The target is a DUF4258 domain-containing protein from Candidatus Curtissbacteria. Its site spans helices, strands and loops, with aromatic and aliphatic side chains among charged ones. The binder is a 125-residue nanobody, and both chains are numbered sequentially. All structures and binding outcomes here are computed predictions, not measurements.

Target sequence: MKIVFTKHASKKFSDFKDFGIIITQLQVKNVVLKSKYNLSDNGNKISASSFNENHNLRVVYKEEKGDIIIITFYIYKKGRYGEY

Starting nanobody: EVQLVESGGRLVRTGGSLRLSCAASGYTFDDDLYGWFRQAPGKEREVVAAIFESLGNTWYADSVKGRFTISRDNAKNTVYLQMNSLKPEDTAVYYCARQDYLSGSFKEPEEYDYWGQGTQVTVSS

Predicted structure:
């Protein structure tokens, strides 16, 4: 099983850094590997875990042929999507 | 529903200053990402500044860094763009835009959920 980032997802690390926020590949992978998921409207998987006291890191991914493909990720305020 | 209304665009001389306002209605500003974009004639819409108040982060395009300042007044539900040392190259329609979350894709117009209708800024030589 491999965890692969789309071109879009890979670019977001540098874009977050430009905004002054460091997110590592390991942090994103750990959300996927260590968290439960919900399904999005289009059938992708969504997992989230704490980023800091007030915010979560949310990851959108899919599974193909036993591999995990990271589509995107973002930061949001805890409670916005009803997860804990 | 969130609505964004820009104001303050006008004709100014090179070297002048101007403050743009983006008034939001129907929702409080407590944890959203705002961007200022501009579109010059014949060019694509481009991000010039962004703010995420909840973490205190701001970002500026290199072309405006040191001249433009983005800020937010939560009591007035308003985001500002202070533009100093204006150049003819700053002539454009300026748009305010909002995301409901902090996306690393803050430079991409298609990632924003809400847009104002724009305000024209013209910088004469």
């Amino acid at each position: 099983m491999k965890i692969v980032f789309t071109k879009h997802a890979s670019k977001k690390f540098s874009d977050f850094k430009d905004f002054g926020i460091i997110i590592t590949q390991l942090q994103v992978k750990n959300v996927v590997l260590k968290s439960k998921y919900n399904l999005s409207d289009n059938g992708n998987k969504i997992s989230a875990s704490s980023f800091n006291e007030n915010h979560n890191l949310r990851v959108v991914y899919k599974e193909e042929k036993g591999d995990i493909i990271i589509i995107t990720f973002y930061i949001y305020k805890k409670g916005r999507y009803g997860e804990y | 529903e969130v609505q964004l209304v820009e104001s303050g665009g006008r004709l100014v001389r090179t070297g002048g200053s101007l403050r743009l306002s983006c008034a939001a209605s129907g929702y409080t500003f407590d944890d959203d990402l705002y961007g200022w974009f501009r579109q010059a004639p014949g060019k694509e819409r481009e991000v010039v500044a962004a703010i995420f108040e909840s973490l205190g982060n701001t970002w500026y395009a290199d072309s405006v860094k040191g001249r433009f300042t983005i800020s937010r007044d939560n009591a007035k539900n308003t985001v500002y763009l202070q533009m100093n040392s204006l150049k003819p190259e700053d002539t454009a329609v300026y748009y305010c835009a909002r995301q409901d979350y902090l996306s690393g894709s803050f430079k991409e117009p298609e990632e924003y959920d809400y847009w104002g209708q724009g305000t024209q800024v013209t910088v004469s030589s």

At the start, all three binding loops (CDR1 to CDR3) meet target Phe19, while CDR1 aspartates pair with target Lys77 and Arg80. Each trial modifies the current lead, initially this design, and all substitutions are in the binder.

Trial 1 combines Asp30Gly, Phe52Trp and Asn57Gln. Asp30 in CDR1 forms a salt bridge with target Lys77; in CDR2, Phe52 rests on target Phe19 and Asn57 hydrogen-bonds to its backbone. Predicted binding is essentially unchanged, and the lead stays. Trp52 also reaches target Ile21, His55 and Ile75, but losing the salt bridge and hydrogen bond may offset this.

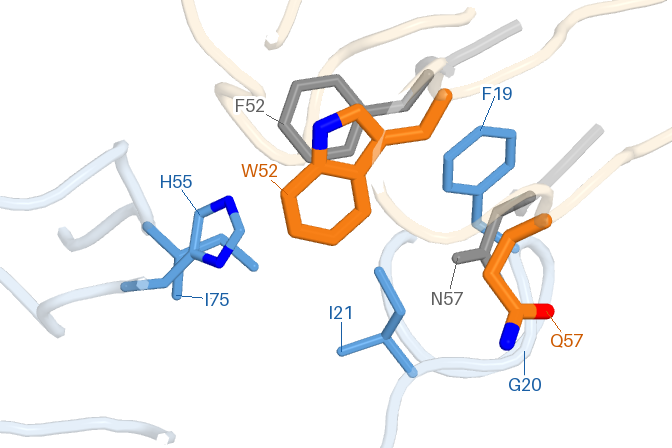
Phe52Trp and Asn57Gln near target Phe19, Ile21 and His55, with old side chains gray, new ones orange and target residues blue. Throughout, dashed lines are the polar contacts of just the one model drawn; only those that persist from model to model count as bonds in the text.

Trial 2 pairs Asp31Ile with Gly104Ser. Asp31 hydrogen-bonds to target His55 and the Lys77 backbone, while Gly104 in CDR3 grazes target Lys12, Asp15 and Phe16. The pair leaves modelled binding about level and is dropped. Ser104 fits closer against those helical residues, perhaps compensating for the lost CDR1 bonds to target His55 and Lys77.

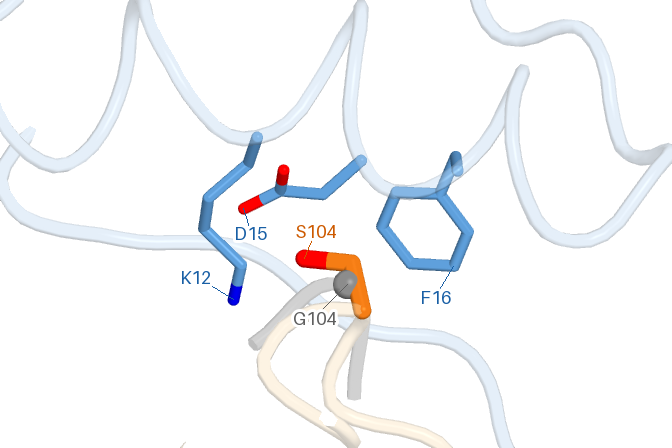
Gly104Ser beside target Lys12, Asp15 and Phe16.

Trial 3 introduces Ser54Asn and Tyr101Arg, where Ser54 hydrogen-bonds to target His55 and Tyr101 lies against target Tyr74. Little change in binding is predicted, so neither is kept. Asn54 loses the hydrogen bond, while Arg101 still meets target Tyr74, suggesting that a long side chain can stand in for the ring.

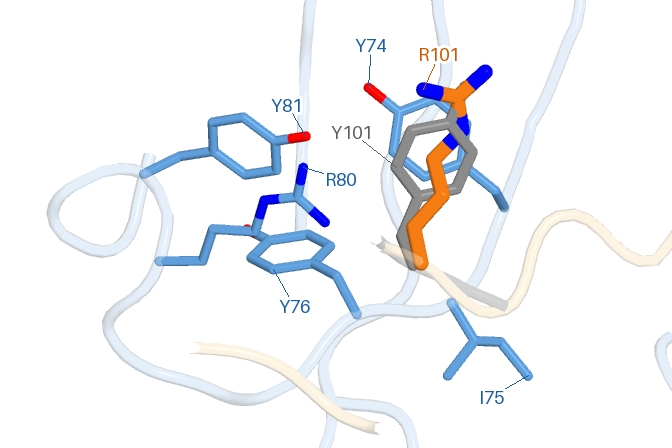
Tyr101Arg with target Tyr74, Tyr76 and Arg80.

Trial 4 tests Ser54Ala and Glu108Asp. Ser54 bonds to target His55, and Glu108 only brushes target Lys11. Expected binding holds steady, as does the lead. Neither new residue maintains a target contact, so the serine's hydrogen bond appears dispensable.

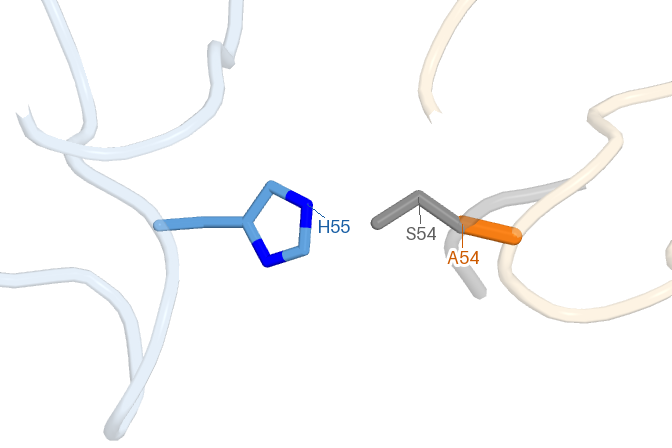
Ser54Ala beside target His55.

Trial 5 makes Phe52Ser and Ser105Glu. Phe52 contacts target Phe19, and Ser105 lightly touches target His8, Lys12 and Asp15. Together they are predicted to boost binding, giving a new lead. Ser52 retains the contact with target Phe19, while Glu105 hydrogen-bonds to target His8 and lies along Lys12. These neighbors plausibly suit a carboxylate despite nearby target Asp15, though neither substitution is tested alone.

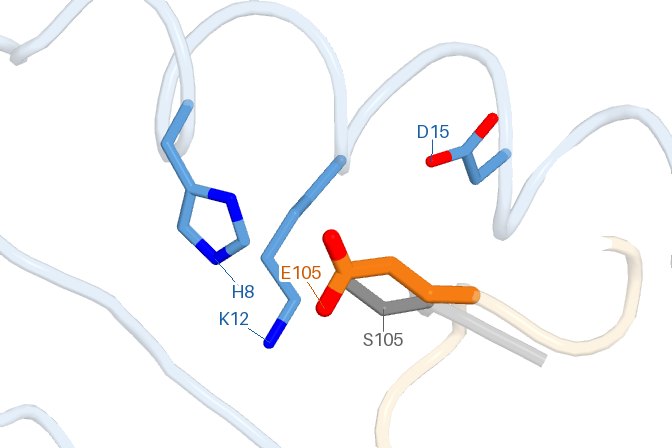
Ser105Glu among target His8, Lys12 and Asp15.

Trial 6 alters CDR3 with Asp100Pro and Leu102Tyr. The Asp100 backbone bonds to target Arg80, while Leu102 rests on target Ile75 and pairs with its backbone. The variant is predicted to diminish binding and is discarded. The backbone bonds survive and Tyr102 also meets target Phe16, Phe19 and Ile21, so the contacts offer little explanation, apart from possible repulsion between binder Arg98 and target Arg80.

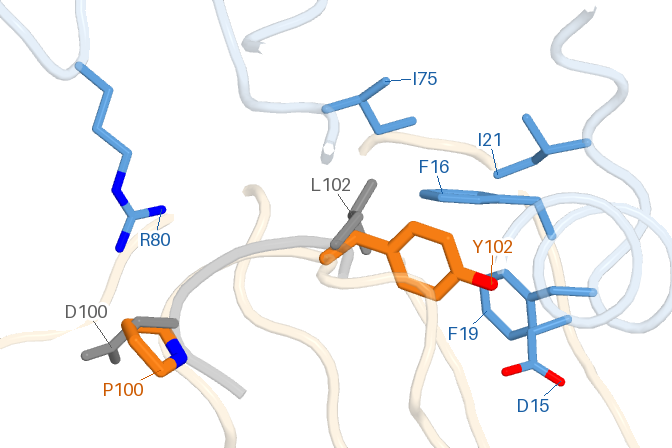
Leu102Tyr and Asp100Pro with target Phe16, Phe19, Ile75 and Arg80.

Trial 7 combines Leu55Ser and Gly104Tyr. Leu55 lies against target Ile21 and His55, and Gly104 skims target Asp15 and Phe16. Predicted binding diminishes sharply, and the lead stands. No reliable complex emerges; lost hydrophobic contact or crowding of the target helix by tyrosine could be responsible.

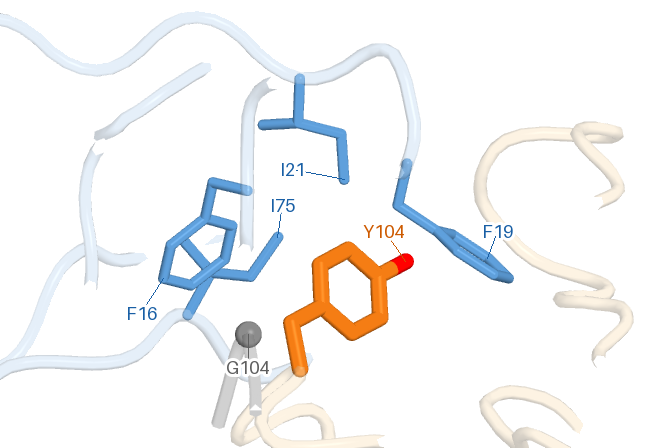
Gly104Tyr with target Phe16, Phe19, Ile21 and Ile75.

Trial 8 brings Ser54Arg and Phe106Val. Ser54 now only grazes target His55, while Phe106 covers target Asp18 and Phe19. These substitutions are predicted to diminish binding and are not retained. Arg54 places positive charge near target Lys77, Val106 reaches only target Phe19, and binder Lys107 loses its salt bridge to target Asp18. Repulsion and reduced coverage may both contribute.

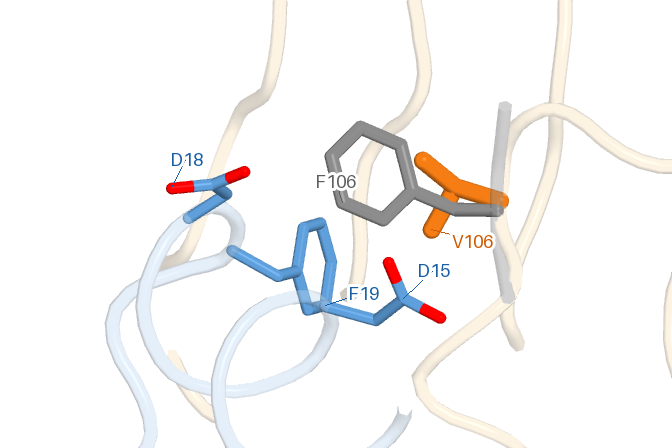
Phe106Val near target Asp15, Asp18 and Phe19.

Trial 9 tests Asp31Ser and Leu102Asp. Asp31 bonds to target Lys77 and Arg80, and Leu102 sits against target Ile75. A large loss of binding is predicted, leaving the lead in place. The binder cannot be positioned with confidence, but burying a carboxylate among hydrophobic residues would probably be costly, as might removing the CDR1 charge.

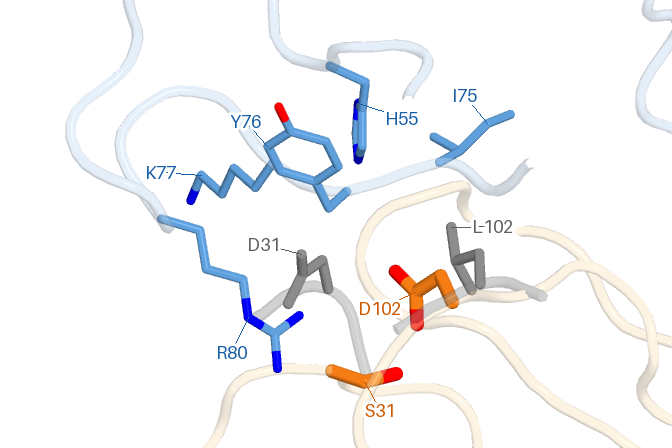
Asp31Ser and Leu102Asp, laid onto the earlier design's pose, near target Ile75, Lys77 and Arg80.

Trial 10 pairs Leu55His with Phe106Trp. Leu55 contacts target Ile21 and His55, and Phe106 contacts target Asp18 and Phe19. The pair is predicted to diminish binding greatly and is set aside. Without a dependable model of the complex, histidine's polarity and tryptophan's bulk remain only candidate causes.

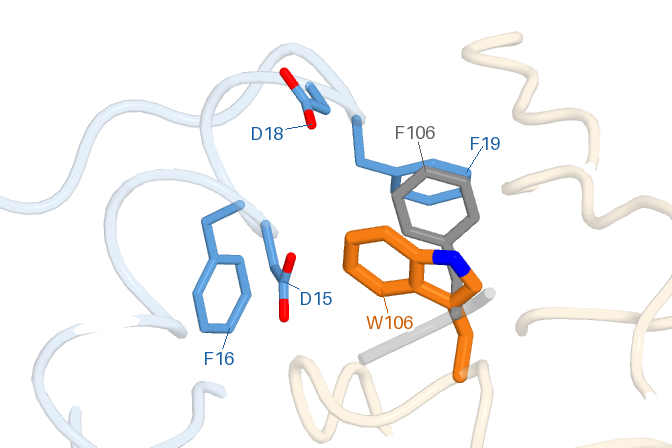
Phe106Trp with target Asp15, Phe16, Asp18 and Phe19.

Trial 11 makes Phe29Leu and Tyr101Leu. Both original rings touch target Arg80, and Tyr101 also meets target Tyr74. Computed binding is much the same, so the lead is unchanged. Leu29 loses contact, whereas Leu101 rests on target Tyr74, Arg80 and Tyr81, again suggesting that position 101 need not be aromatic.

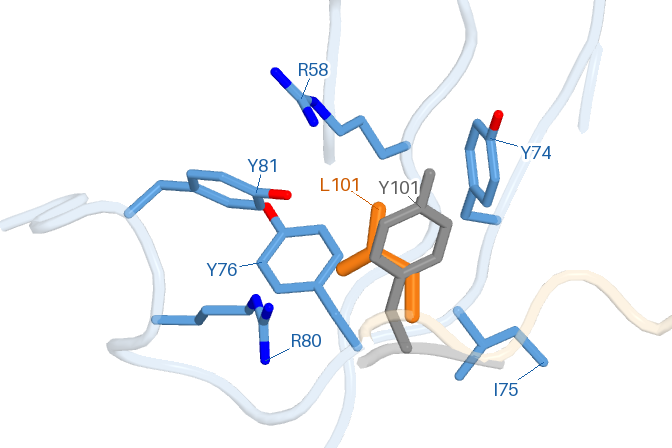
Tyr101Leu among target Tyr74, Arg80 and Tyr81.

Trial 12 introduces Ile51Leu and Gly104Ser. Ile51 brushes target Phe19, as Gly104 does target Asp15 and Phe16. Modelled binding diminishes, and both are dropped. Ser104 hydrogen-bonds to target Lys12, but the binder's Ser103 backbone loses its own bond to that lysine, and Asp31 its salt bridge to target Arg80. Since trial 2 tolerates Ser104, the cause may be Leu51 or the altered background.

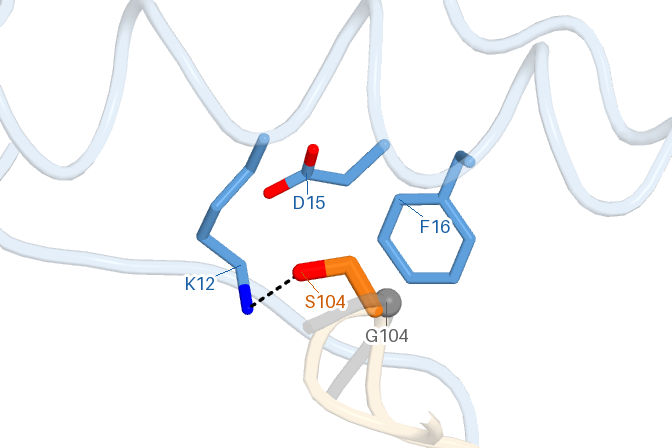
Gly104Ser with target Lys12, Asp15 and Phe16.

Trial 13 combines Phe29Asp and Asn57Ile. Phe29 leans on target Arg80, and Asn57 touches target Phe19 and bonds to its backbone. This variant is predicted to boost binding and becomes the current lead. Asp29 has no lasting contact, Ile57 lies across target Phe19 and Ile21, and binder Tyr101 gains target Tyr76. The added nonpolar contact may outweigh the lost polar bonds.

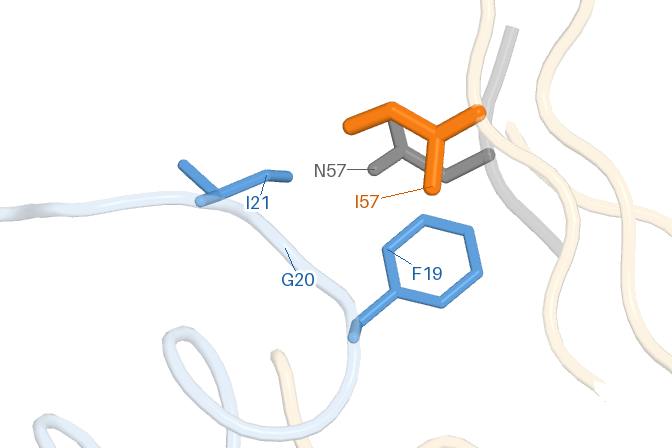
Asn57Ile beside target Phe19, Gly20 and Ile21.

Trial 14 tests Asp29Phe and Ile57Arg. Asp29 is largely clear of the target, while Ile57 covers target Phe19 and Ile21. Predicted binding falls steeply, so the lead holds. Phe29 regains target Arg80, and Arg57 bonds to the target Gly20 backbone but leaves Ile21. Because earlier leads carry Phe29, a charge on this hydrophobic patch is the likelier cause.

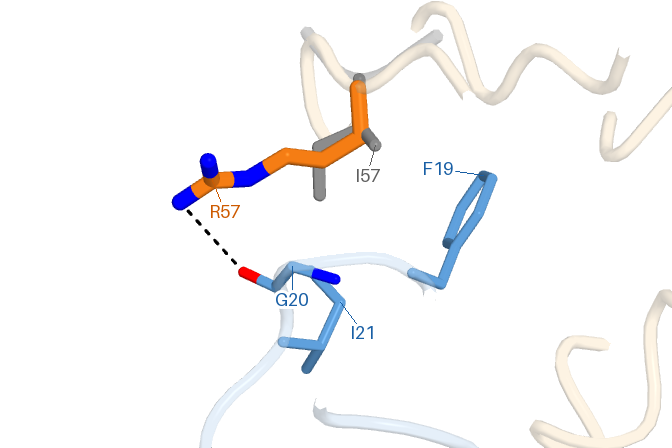
Ile57Arg beside target Phe19, Gly20 and Ile21.

Trial 15 makes Asp32Leu, Gln99Ala and Ser103Gly. Asp32 forms a salt bridge with target Arg80, Gln99 has no persistent contact, and the Ser103 backbone bonds to target Lys12. A boost in binding is predicted, and all three enter the lead. Leu32 meets target Ile75, Ala99 stays off the target, and Gly103 preserves the backbone bond. A nonpolar residue may suit position 32 better, although its effect is not isolated.

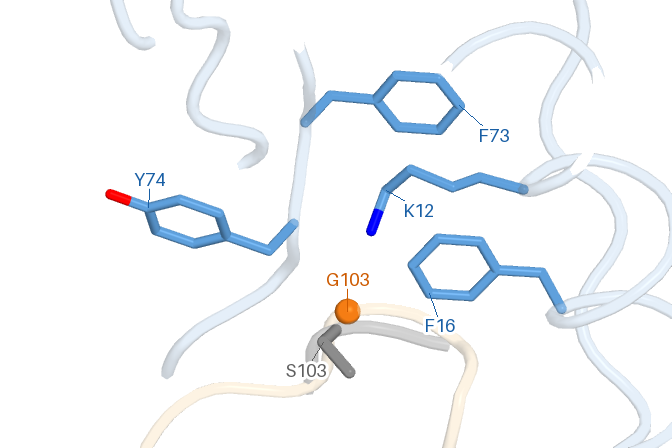
Ser103Gly near target Lys12, Phe16, Phe73 and Tyr74.

Trial 16 pairs Leu32Ile with Lys107Arg. Leu32 contacts target Ile75, and Lys107 now scarcely reaches target Asp18. The pair is predicted to boost binding and is carried forward. Ile32 spreads over target His55, Ile75 and Tyr76, while Arg107 forms a salt bridge with target Asp18. The closer fit, the charge pairing or both could account for the gain.

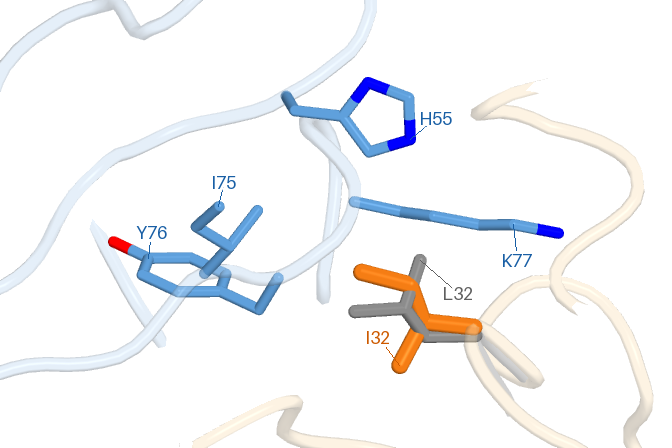
Leu32Ile among target His55, Ile75, Tyr76 and Lys77.

This lead is the best design overall and is predicted to bind far better than the start. It carries Phe29Asp, Asp32Ile, Phe52Ser, Asn57Ile, Gln99Ala, Ser103Gly, Ser105Glu and Lys107Arg.

Final sequence: EVQLVESGGRLVRTGGSLRLSCAASGYTDDDILYGWFRQAPGKEREVVAAISESLGITWYADSVKGRFTISRDNAKNTVYLQMNSLKPEDTAVYYCARADYLGGEFREPEEYDYWGQGTQVTVSS

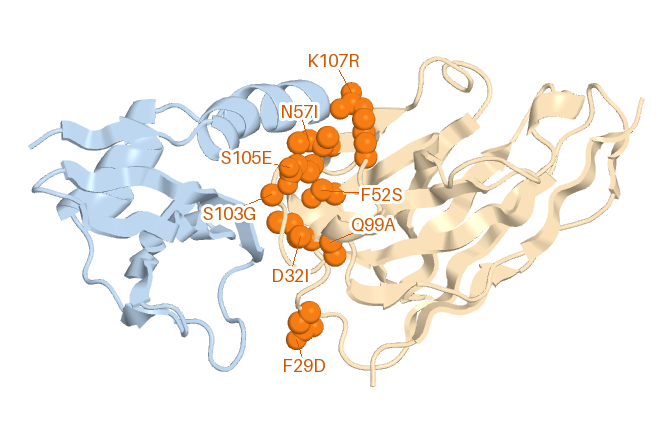
The final complex, with the target pale blue, the binder pale orange and side chains that differ from the start as orange spheres.

The predictions favor a binder that surrounds target Phe19 with hydrophobic side chains, here Leu33, Ile57, Trp59, Leu102 and Phe106. Aliphatic Ile32 and Leu55 extend this surface onto the target's strands, where Leu102 also pairs with the backbone of target Ile75. At the rim, they favor complementary polar groups: binder Asp30, Asp31 and Asp100 toward target Lys77 and Arg80, Glu105 toward target His8 and Lys12, and Arg107 toward target Asp18. Binder position 101 accepts varied large side chains, and position 54 small neutral ones.

Because substitutions come in groups, the cautions are tentative. The predictions disfavor binders with arginine at 54 or 57, polar residues at 55, aspartate or tyrosine at 102, a bulky ring at 104, or valine or tryptophan in place of Phe106.